The target is a type II toxin-antitoxin system HicB family antitoxin from Nitrososphaerota.

Target sequence: MAEKRKFTIRIQKAPEGGYSGQCLELPGAISEGETIKELKKNMTEAIELVLESLEEDAKKYKKMVIEIPN

Starting minibinder: PLAELLALDPDDPEGWPEQIEIHMAVAEELIERYEAALAADPDDEEAAETLRTLRVMLLVLERLQRKGARTPAKRAFLRRYKNEIARYA

Predicted complex (target, then binder):
Amino acid sequence: MAEKRKFTIRIQKAPEGGYSGQCLELPGAISEGETIKELKKNMTEAIELVLESLEEDAKKYKKMVIEIPN
Amino acid sequence: PLAELLALDPDDPEGWPEQIEIHMAVAEELIERYEAALAADPDDEEAAETLRTLRVMLLVLERLQRKGARTPAKRAFLRRYKNEIARYA
Repeated sequence: MAEKRKFTIRIQKAPEGGYSGQCLELPGAISEGETIKELKKNMTEAIELVLESLEEDAKKYKKMVIEIPN
Repeated sequence: PLAELLALDPDDPEGWPEQIEIHMAVAEELIERYEAALAADPDDEEAAETLRTLRVMLLVLERLQRKGARTPAKRAFLRRYKNEIARYA
């Protein structure tokens, strides 16, 4: 079951116009857009790409799962 | 490889496989540079943050290379990566 996760975006207005974004929780999840709506769309895709890249990189390590009781 | 990065046109989709390789080459060089900087000054928090970001950026670039840079969102992404990598140089 996939859960929706929250991500926080630091937004900066570019001097030449438009916006850049940096995900606070994921280094390397960065993008830009001419509008906030475009930035949100592009940042969503950037976050997904970073998560997929980290997941794929993790495959080359031994892993174990720990469940923490409620 | 920085000069090659700065000359890239991220709006040219035919050159994206080569553009990804150039981004990766510069990122790898900067990673070495920042690793050396941290070895000389382990308390340099700005360099440590930059190094973490570069390492993730390299992983993303490697995945883009395997997947191909064919989605529209990747153009904005590569443009932003170019600007960030150039800033770290």

All structures and binding effects described here are computed predictions, not measurements.

What happens with Thr53Arg and Arg63Asp, both in the binder's helix 3? Thr53 grazes the target's Pro27 and Gly28, while Arg63 lies against Leu49, Glu52 and Ser53 and forms salt bridges with Glu52 and Glu56.

Result: Predicted binding is reduced, and the starting design remains the reference. The variant has no reliable pose, but aspartate plausibly suffers beside the glutamates that attracted arginine.

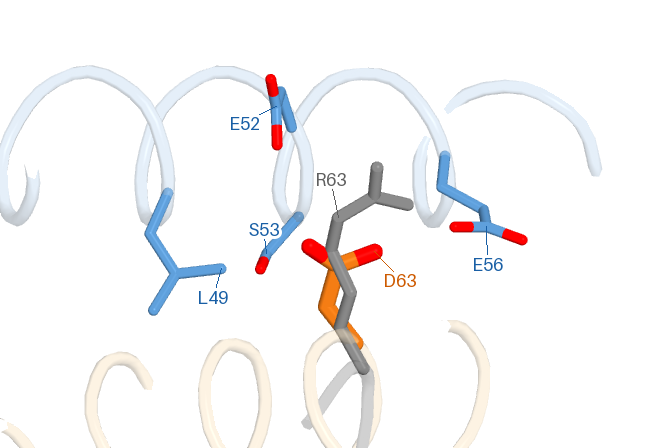
Arg63Asp overlaid on the reference pose near target Leu49, Glu52, Ser53 and Glu56, with the old side chain gray, the new one orange and target residues blue. Only one of the repeated predictions is pictured each time, with dashes for its possible hydrogen bonds; the text goes by what most predictions agree on, which may be fewer bonds.

How do Val56Tyr and Tyr81Leu fare? Val56 rests on the target's Pro27 and Gly28. Tyr81, in helix 4, touches target Ile30 and hydrogen bonds to the Gly28 backbone.

Result: The variant is a poorer predicted binder, with an uncertain pose. Tyrosine may be too bulky for valine's place, and leucine cannot make the hydrogen bond, but their effects cannot be separated.

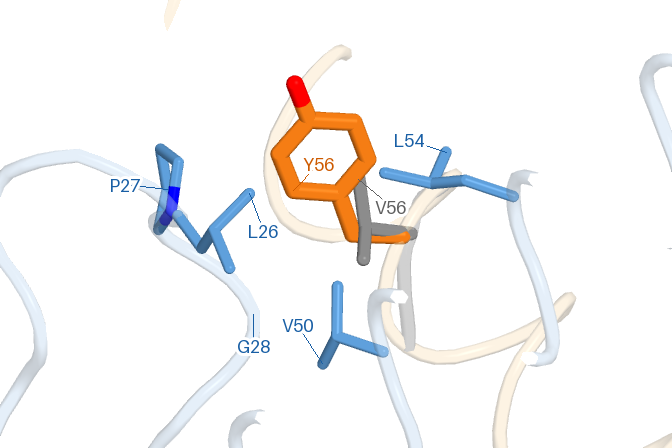
Val56Tyr near target Pro27, Gly28 and Val50.

What follows from Arg63Glu with Leu64Tyr? Arg63 pairs with the target's Glu52 and Glu56, and Leu64 sits against target Leu49.

Result: Predicted affinity decreases sharply, and no dependable pose emerges. Glutamate keeps much of arginine's reach but reverses its charge, so repulsion is a likely cause. The larger ring at 64 may add crowding.

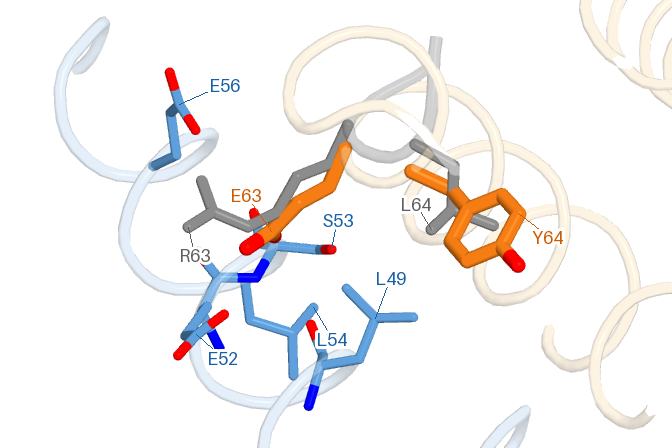
Arg63Glu and Leu64Tyr overlaid on the reference pose near target Leu49, Glu52 and Glu56.

What do Leu59Met and Leu64Asp do in helix 3? Leu59 leans on the target's Asp57, and Leu64 on its Leu49.

Result: The pair is expected to reduce affinity. The binder docks differently, with Met59 against target Leu49 and Ser53, and Asp64 close to the like charge of target Glu32. Exchanging a hydrophobic contact for an acid probably disfavors the original arrangement.

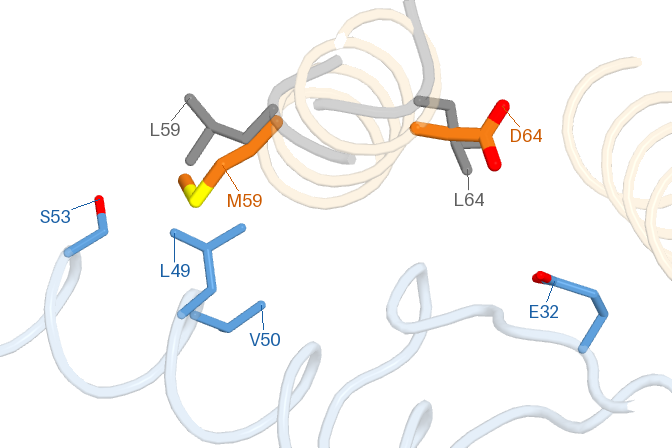
Leu59Met and Leu64Asp near target Glu32, Leu49 and Ser53, with the old binder overlaid on the new pose.

What if aromatic rings replace charges, as in Arg66Tyr and Glu84Trp? Arg66, in helix 3, forms a salt bridge with target Glu56. Glu84, in helix 4, contacts target Ile30.

Result: Predicted binding is reduced. Tyr66 makes no lasting contact, and Trp84 touches Ile30 just as glutamate does. The extra bulk finds no new partner, though it is unclear whether that bulk or the lost salt bridge is responsible.

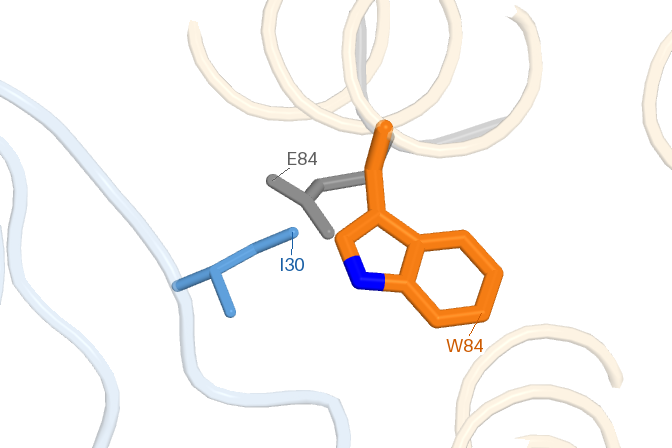
Glu84Trp beside target Ile30.

How does helix 4 respond to Ala73Gly and Phe77Tyr? Ala73 touches the target's Glu45, and Phe77 lies on its Ala46 and Leu49.

Result: The variant is a better predicted binder and becomes the reference. Tyr77 contacts target Ile30 and Ala46 and hydrogen bonds to the Gly28 backbone, while binder Tyr81 loses that bond and its packing on Ile30. Gly73 only brushes target Ser31, Asn42 and Glu45. Binder Thr71 gains a hydrogen bond to Glu45, and Ala76 settles against Asn42. Tyrosine likely suits a hydrophobic patch edged by exposed backbone, although the two replacements share the credit.

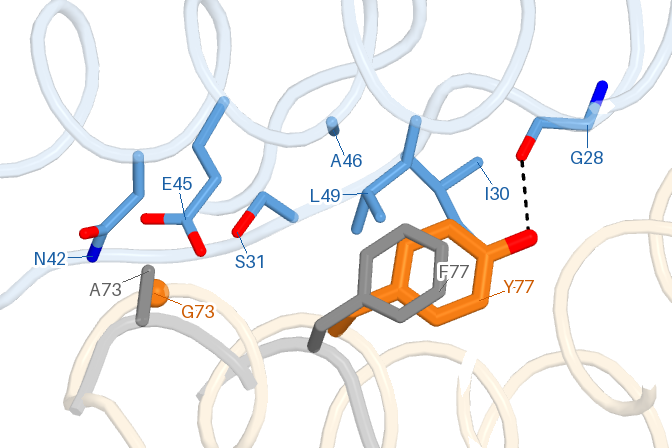
Phe77Tyr and Ala73Gly near target Gly28, Ile30, Asn42, Glu45 and Ala46.

What comes of Lys74Met and Ala76Leu in the same helix? In the new reference, Lys74 lies along target Leu49 and Ala76 against target Asn42.

Result: Predicted affinity decreases. Met74 has no steady partner, while Leu76 reaches target Glu32 as well as Asn42. Binder Tyr77 trades Ile30 and its Gly28 bond for Leu49, and Thr71 lets go of Glu45. A larger residue at 76 may nudge the helix out of place.

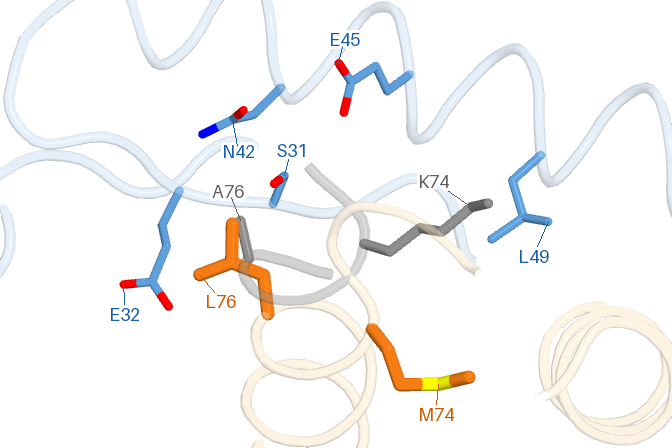
Ala76Leu and Lys74Met near target Glu32, Asn42 and Leu49.

What about Lys74Pro and Ala76Asn, which alter those same contacts with target Leu49 and Asn42?

Result: The variant is a much poorer predicted binder. Pro74 makes no steady contact, and Asn76 only skims target Ser31 and Asn42. Binder Thr71 loses Glu45, Tyr77 shifts from Ile30 to Leu49, and Arg80 loses Ser20. Proline and asparagine are both poor helix formers, so distortion of helix 4 is plausible.

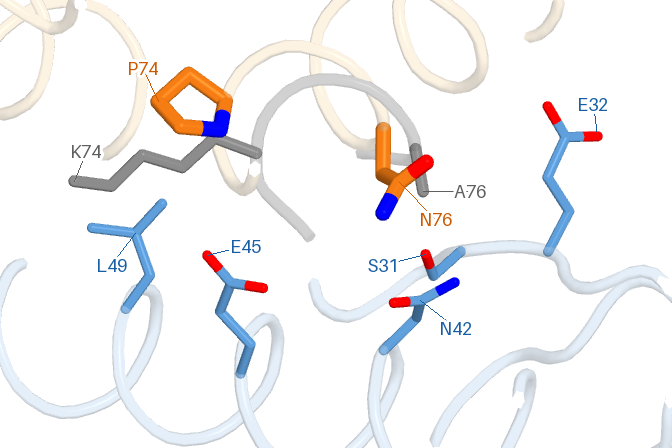
Ala76Asn and Lys74Pro near target Ser31, Asn42 and Leu49.

What is the effect of Val60Thr with Arg80Asn? Val60, in helix 3, meets the target's Leu49 and Val50. Arg80, in helix 4, stretches over target Ser20, Ile30 and Ser31 and forms a salt bridge with Glu32.

Result: Predicted binding is greatly reduced. Thr60 keeps only Leu49. Asn80 still touches the target strand and hydrogen bonds to the Ser31 backbone, but lacks the salt bridge and the reach to Ser20. Arginine's length and charge probably matter, though a polar threonine on hydrophobic surface may also cost something.

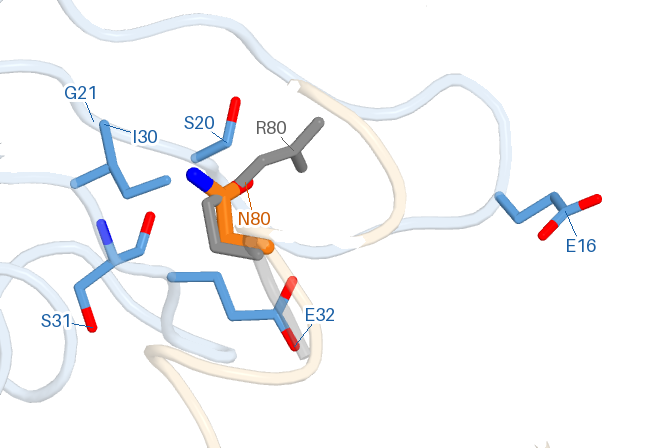
Arg80Asn near target Ser20, Ile30, Ser31 and Glu32.

How do the neutral amides of Leu59Asn and Arg63Asn compare? Leu59 contacts target Asp57, and Arg63 bridges target Glu52 and Glu56.

Result: These replacements are expected to reduce affinity. Both asparagines make only glancing contact. Binder Lys67 picks up a salt bridge with Glu52, but Arg80 loses its own with Glu32. Even without a reversed charge, short side chains seem a poor match for this target helix.

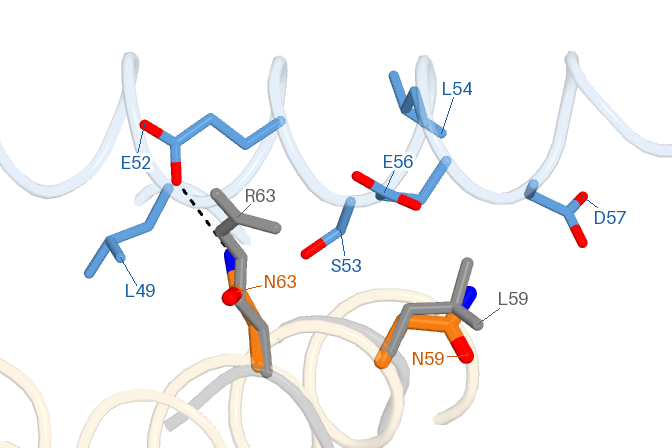
Arg63Asn and Leu59Asn near target Glu52, Ser53, Glu56 and Asp57.

What happens with Val60Ala and Arg79Met? Val60 covers target Leu49 and Val50, while Arg79, in helix 4, forms a salt bridge with target Glu32.

Result: Predicted binding is essentially unchanged, and the reference stays. Ala60 keeps Leu49, and Met79 scarcely reaches Glu32. Binder Met57 gains contact with Gly28, and Arg63 and Tyr77 with Leu49, perhaps compensating. Losing Val50 is tolerable here, which points toward Arg80Asn or threonine's polarity as the trouble in the Val60Thr variant.

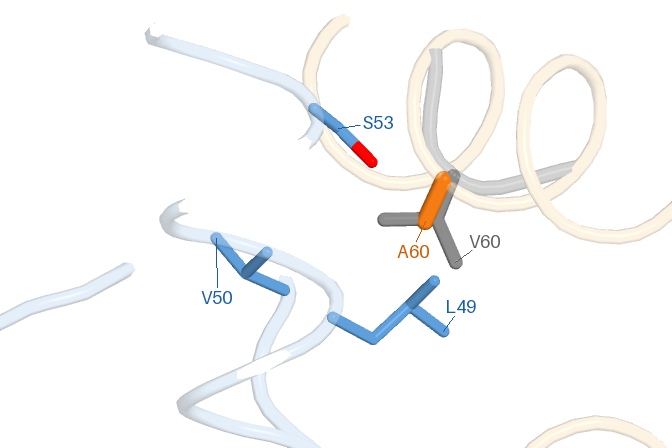
Val60Ala near target Leu49, Val50 and Ser53.

What do Pro72Lys and Tyr81Thr bring to helix 4? Pro72 only brushes target Asn42, and Tyr81 now only brushes target Ile30.

Result: Predicted affinity decreases. Lys72 grazes target Glu45 and Leu49, and Thr81 grazes Ile30. Binder Arg52 and Met57 gain contacts with Pro27 and Ile30, respectively, but Thr71 loses Glu45, Lys74 loses Leu49, and Arg80 loses its Glu32 salt bridge. The effect looks indirect, perhaps through the shape of helix 4.

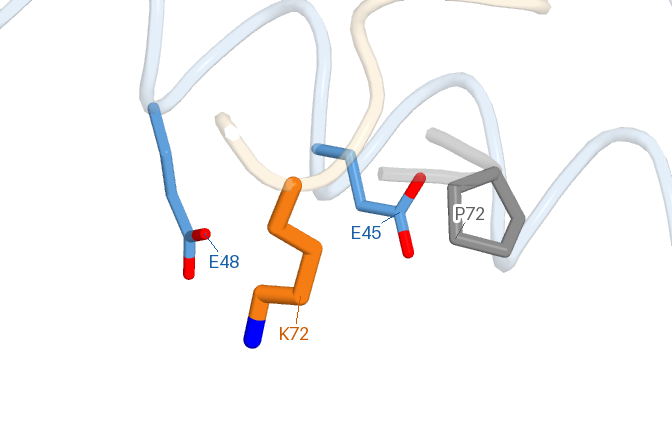
Pro72Lys near target Glu45 and Glu48, with the old binder overlaid on the new pose.

What if Gly73Ala restores the original residue, alongside Lys74Gln? Gly73 lightly touches target Ser31, Asn42 and Glu45, and Lys74 rests on target Leu49.

Result: Predicted affinity stays about level, so neither replacement is kept. Ala73 fits against Asn42 and Glu45, Gln74 has no stable contact, and binder Thr71 loses its hydrogen bond. Glycine appears dispensable, hinting that Tyr77 supplies the earlier gain.

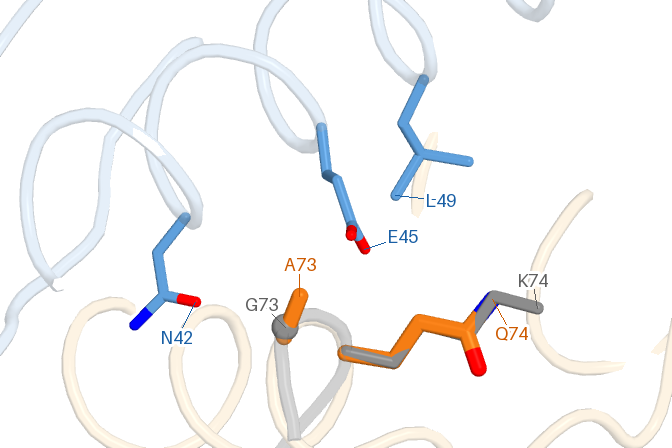
Gly73Ala and Lys74Gln near target Asn42, Glu45 and Leu49.

How about Gly73Ile with Ala86Arg? Gly73 sits near target Asn42 and Glu45, whereas Ala86, farther along helix 4, has no regular target contact.

Result: The pair is expected to reduce affinity substantially. Ile73 just grazes Glu45, and Arg86 finds no partner. Binder Tyr81 regains Ile30, but Thr71, Lys74 and Ala76 lose their hold on the target helix. A branched side chain probably needs more room than position 73 offers.

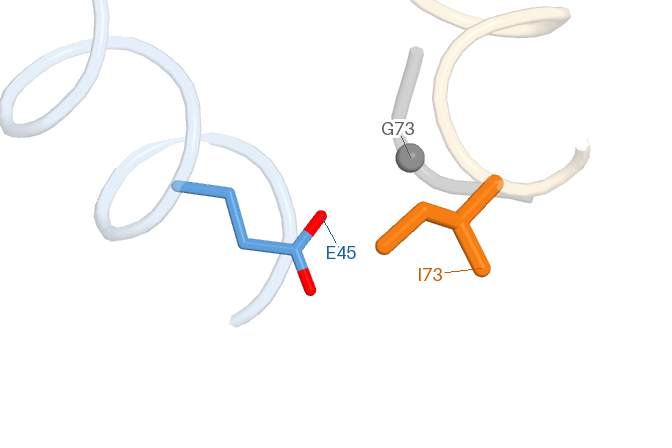
Gly73Ile near target Glu45, with the old binder overlaid on the new pose.

What follows from Arg66Gly and Lys74Ile? Arg66 pairs with target Glu56, and Lys74 touches target Leu49.

Result: Predicted binding is about the same, and the reference stands. Gly66 has no steady contact, and Ile74 brushes target Glu45, which now hydrogen bonds to the binder's Gly73 backbone instead of Thr71. The Arg66 salt bridge seems expendable, making the added rings likelier culprits in the Arg66Tyr and Glu84Trp variant.

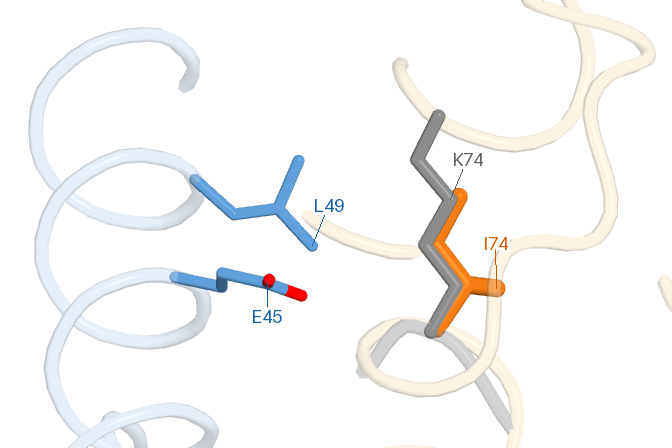
Lys74Ile near target Glu45 and Leu49.

What do Ala69Pro and Asn83Arg do? Ala69 lies in a binder loop without steady target contact. Asn83, in helix 4, just reaches target Glu16 and Glu32.

Result: The variant is a comparable predicted binder and is not adopted. Pro69 stays clear of the target, while Arg83 lies against Glu16 and forms salt bridges with both glutamates. The contacts do not explain why this good charge match brings no net gain.

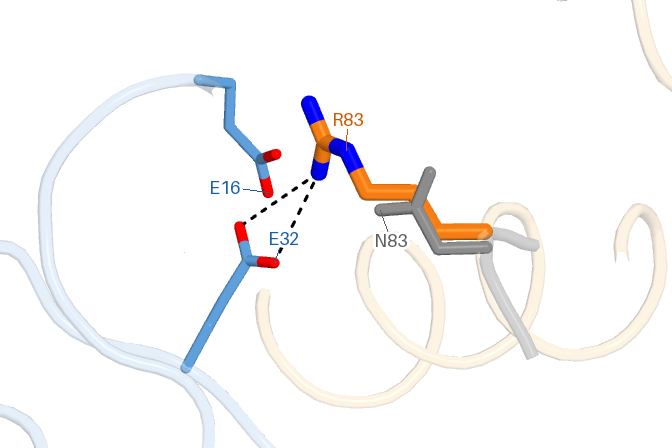
Asn83Arg near target Glu16 and Glu32.

And what of Tyr81Ala with Asn83Lys? Tyr81 has only slight contact with target Ile30, as does Asn83 with target Glu16 and Glu32.

Result: Predicted binding is improved, and this variant becomes the reference. Lys83 forms salt bridges with both glutamates, Ala81 still grazes Ile30, and binder Arg52 comes to rest on target Pro27. The charge may help, but arginine makes the same bridges without a net gain. Trading an underused ring for helix-favoring alanine may therefore matter too.

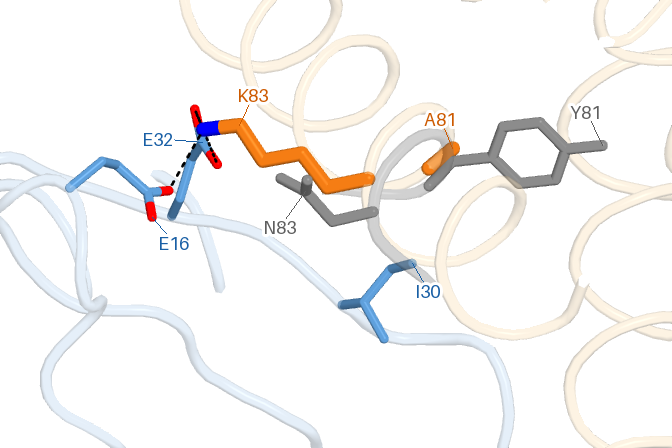
Asn83Lys and Tyr81Ala near target Glu16, Ile30 and Glu32.

How do Arg52Met and Gly73Asp fare? Arg52, in helix 3, touches target Pro27, and Gly73 is close to target Asn42 and Glu45.

Result: Predicted affinity decreases steeply, and the variant cannot be placed reliably. Aspartate would put bulk and negative charge beside Glu45, a plausible cause, although losing Arg52 may contribute.

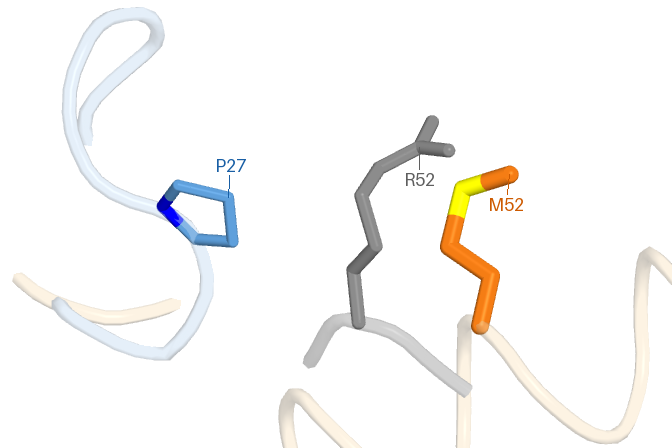
Arg52Met overlaid on the reference pose near target Pro27.

What happens with Pro1Ser, at the binder's N-terminus, and Ala7Ser, in helix 1? Neither original residue has steady contact with the target.

Result: The pair is expected to enhance affinity, and the variant becomes the reference. Neither serine engages the target, so the contacts offer no explanation.

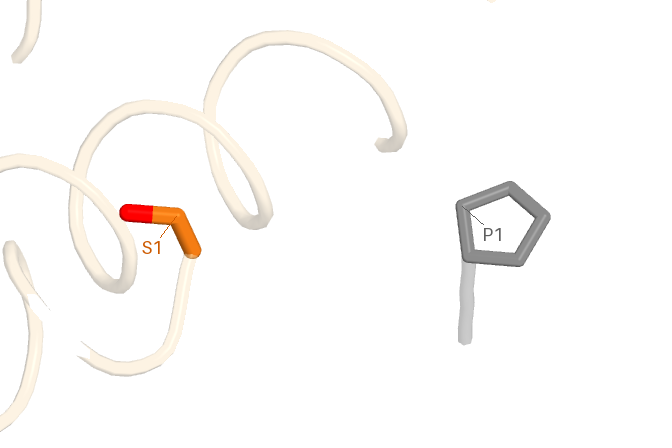
Pro1Ser, with the old binder overlaid on the new pose and no target residue close enough to draw.

This last reference is the best design overall, carrying Pro1Ser, Ala7Ser, Ala73Gly, Phe77Tyr, Tyr81Ala and Asn83Lys. It is a far better predicted binder than the starting design, and its interface is modelled with confidence.

Final sequence: SLAELLSLDPDDPEGWPEQIEIHMAVAEELIERYEAALAADPDDEEAAETLRTLRVMLLVLERLQRKGARTPGKRAYLRRAKKEIARYA

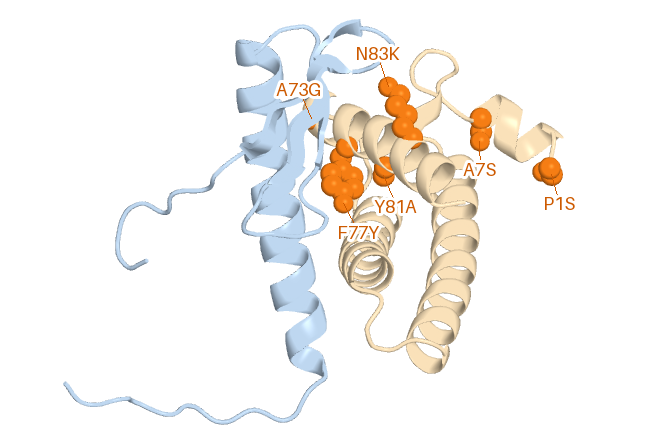
The final complex, with the target pale blue, the binder pale orange and side chains that differ from the start as orange spheres.

The predictions favor a binder that covers the target's hydrophobic center and meets its acidic edges with long, positive side chains. In binder helix 3, Val56, Met57, Val60 and Leu64 supply aliphatic contacts across target Pro27, Gly28, Ile30, Leu49 and Val50, with alanine tolerated at 60. In helix 4, tyrosine at 77 combines a ring against target Ile30, Ala46 and Leu49 with a hydroxyl for the Gly28 backbone.

At the edges, the predictions favor binder Arg63 for target Glu52 and Glu56, and Arg80 for target Glu16 and Glu32, joined by Lys83 in combination with Ala81. Binder Arg66, Lys74 and Arg79 appear more negotiable. Small residues suit the approach to target Asn42 and Glu45: glycine or alanine at binder position 73, and alanine at 76.

Because replacements come in pairs, the warnings are inferences. The predictions disfavor acids at binder positions 63, 64 and 73, short amides at 59, 63 and 80, added bulk at 56, 64, 73, 76 and 84, and proline at 74.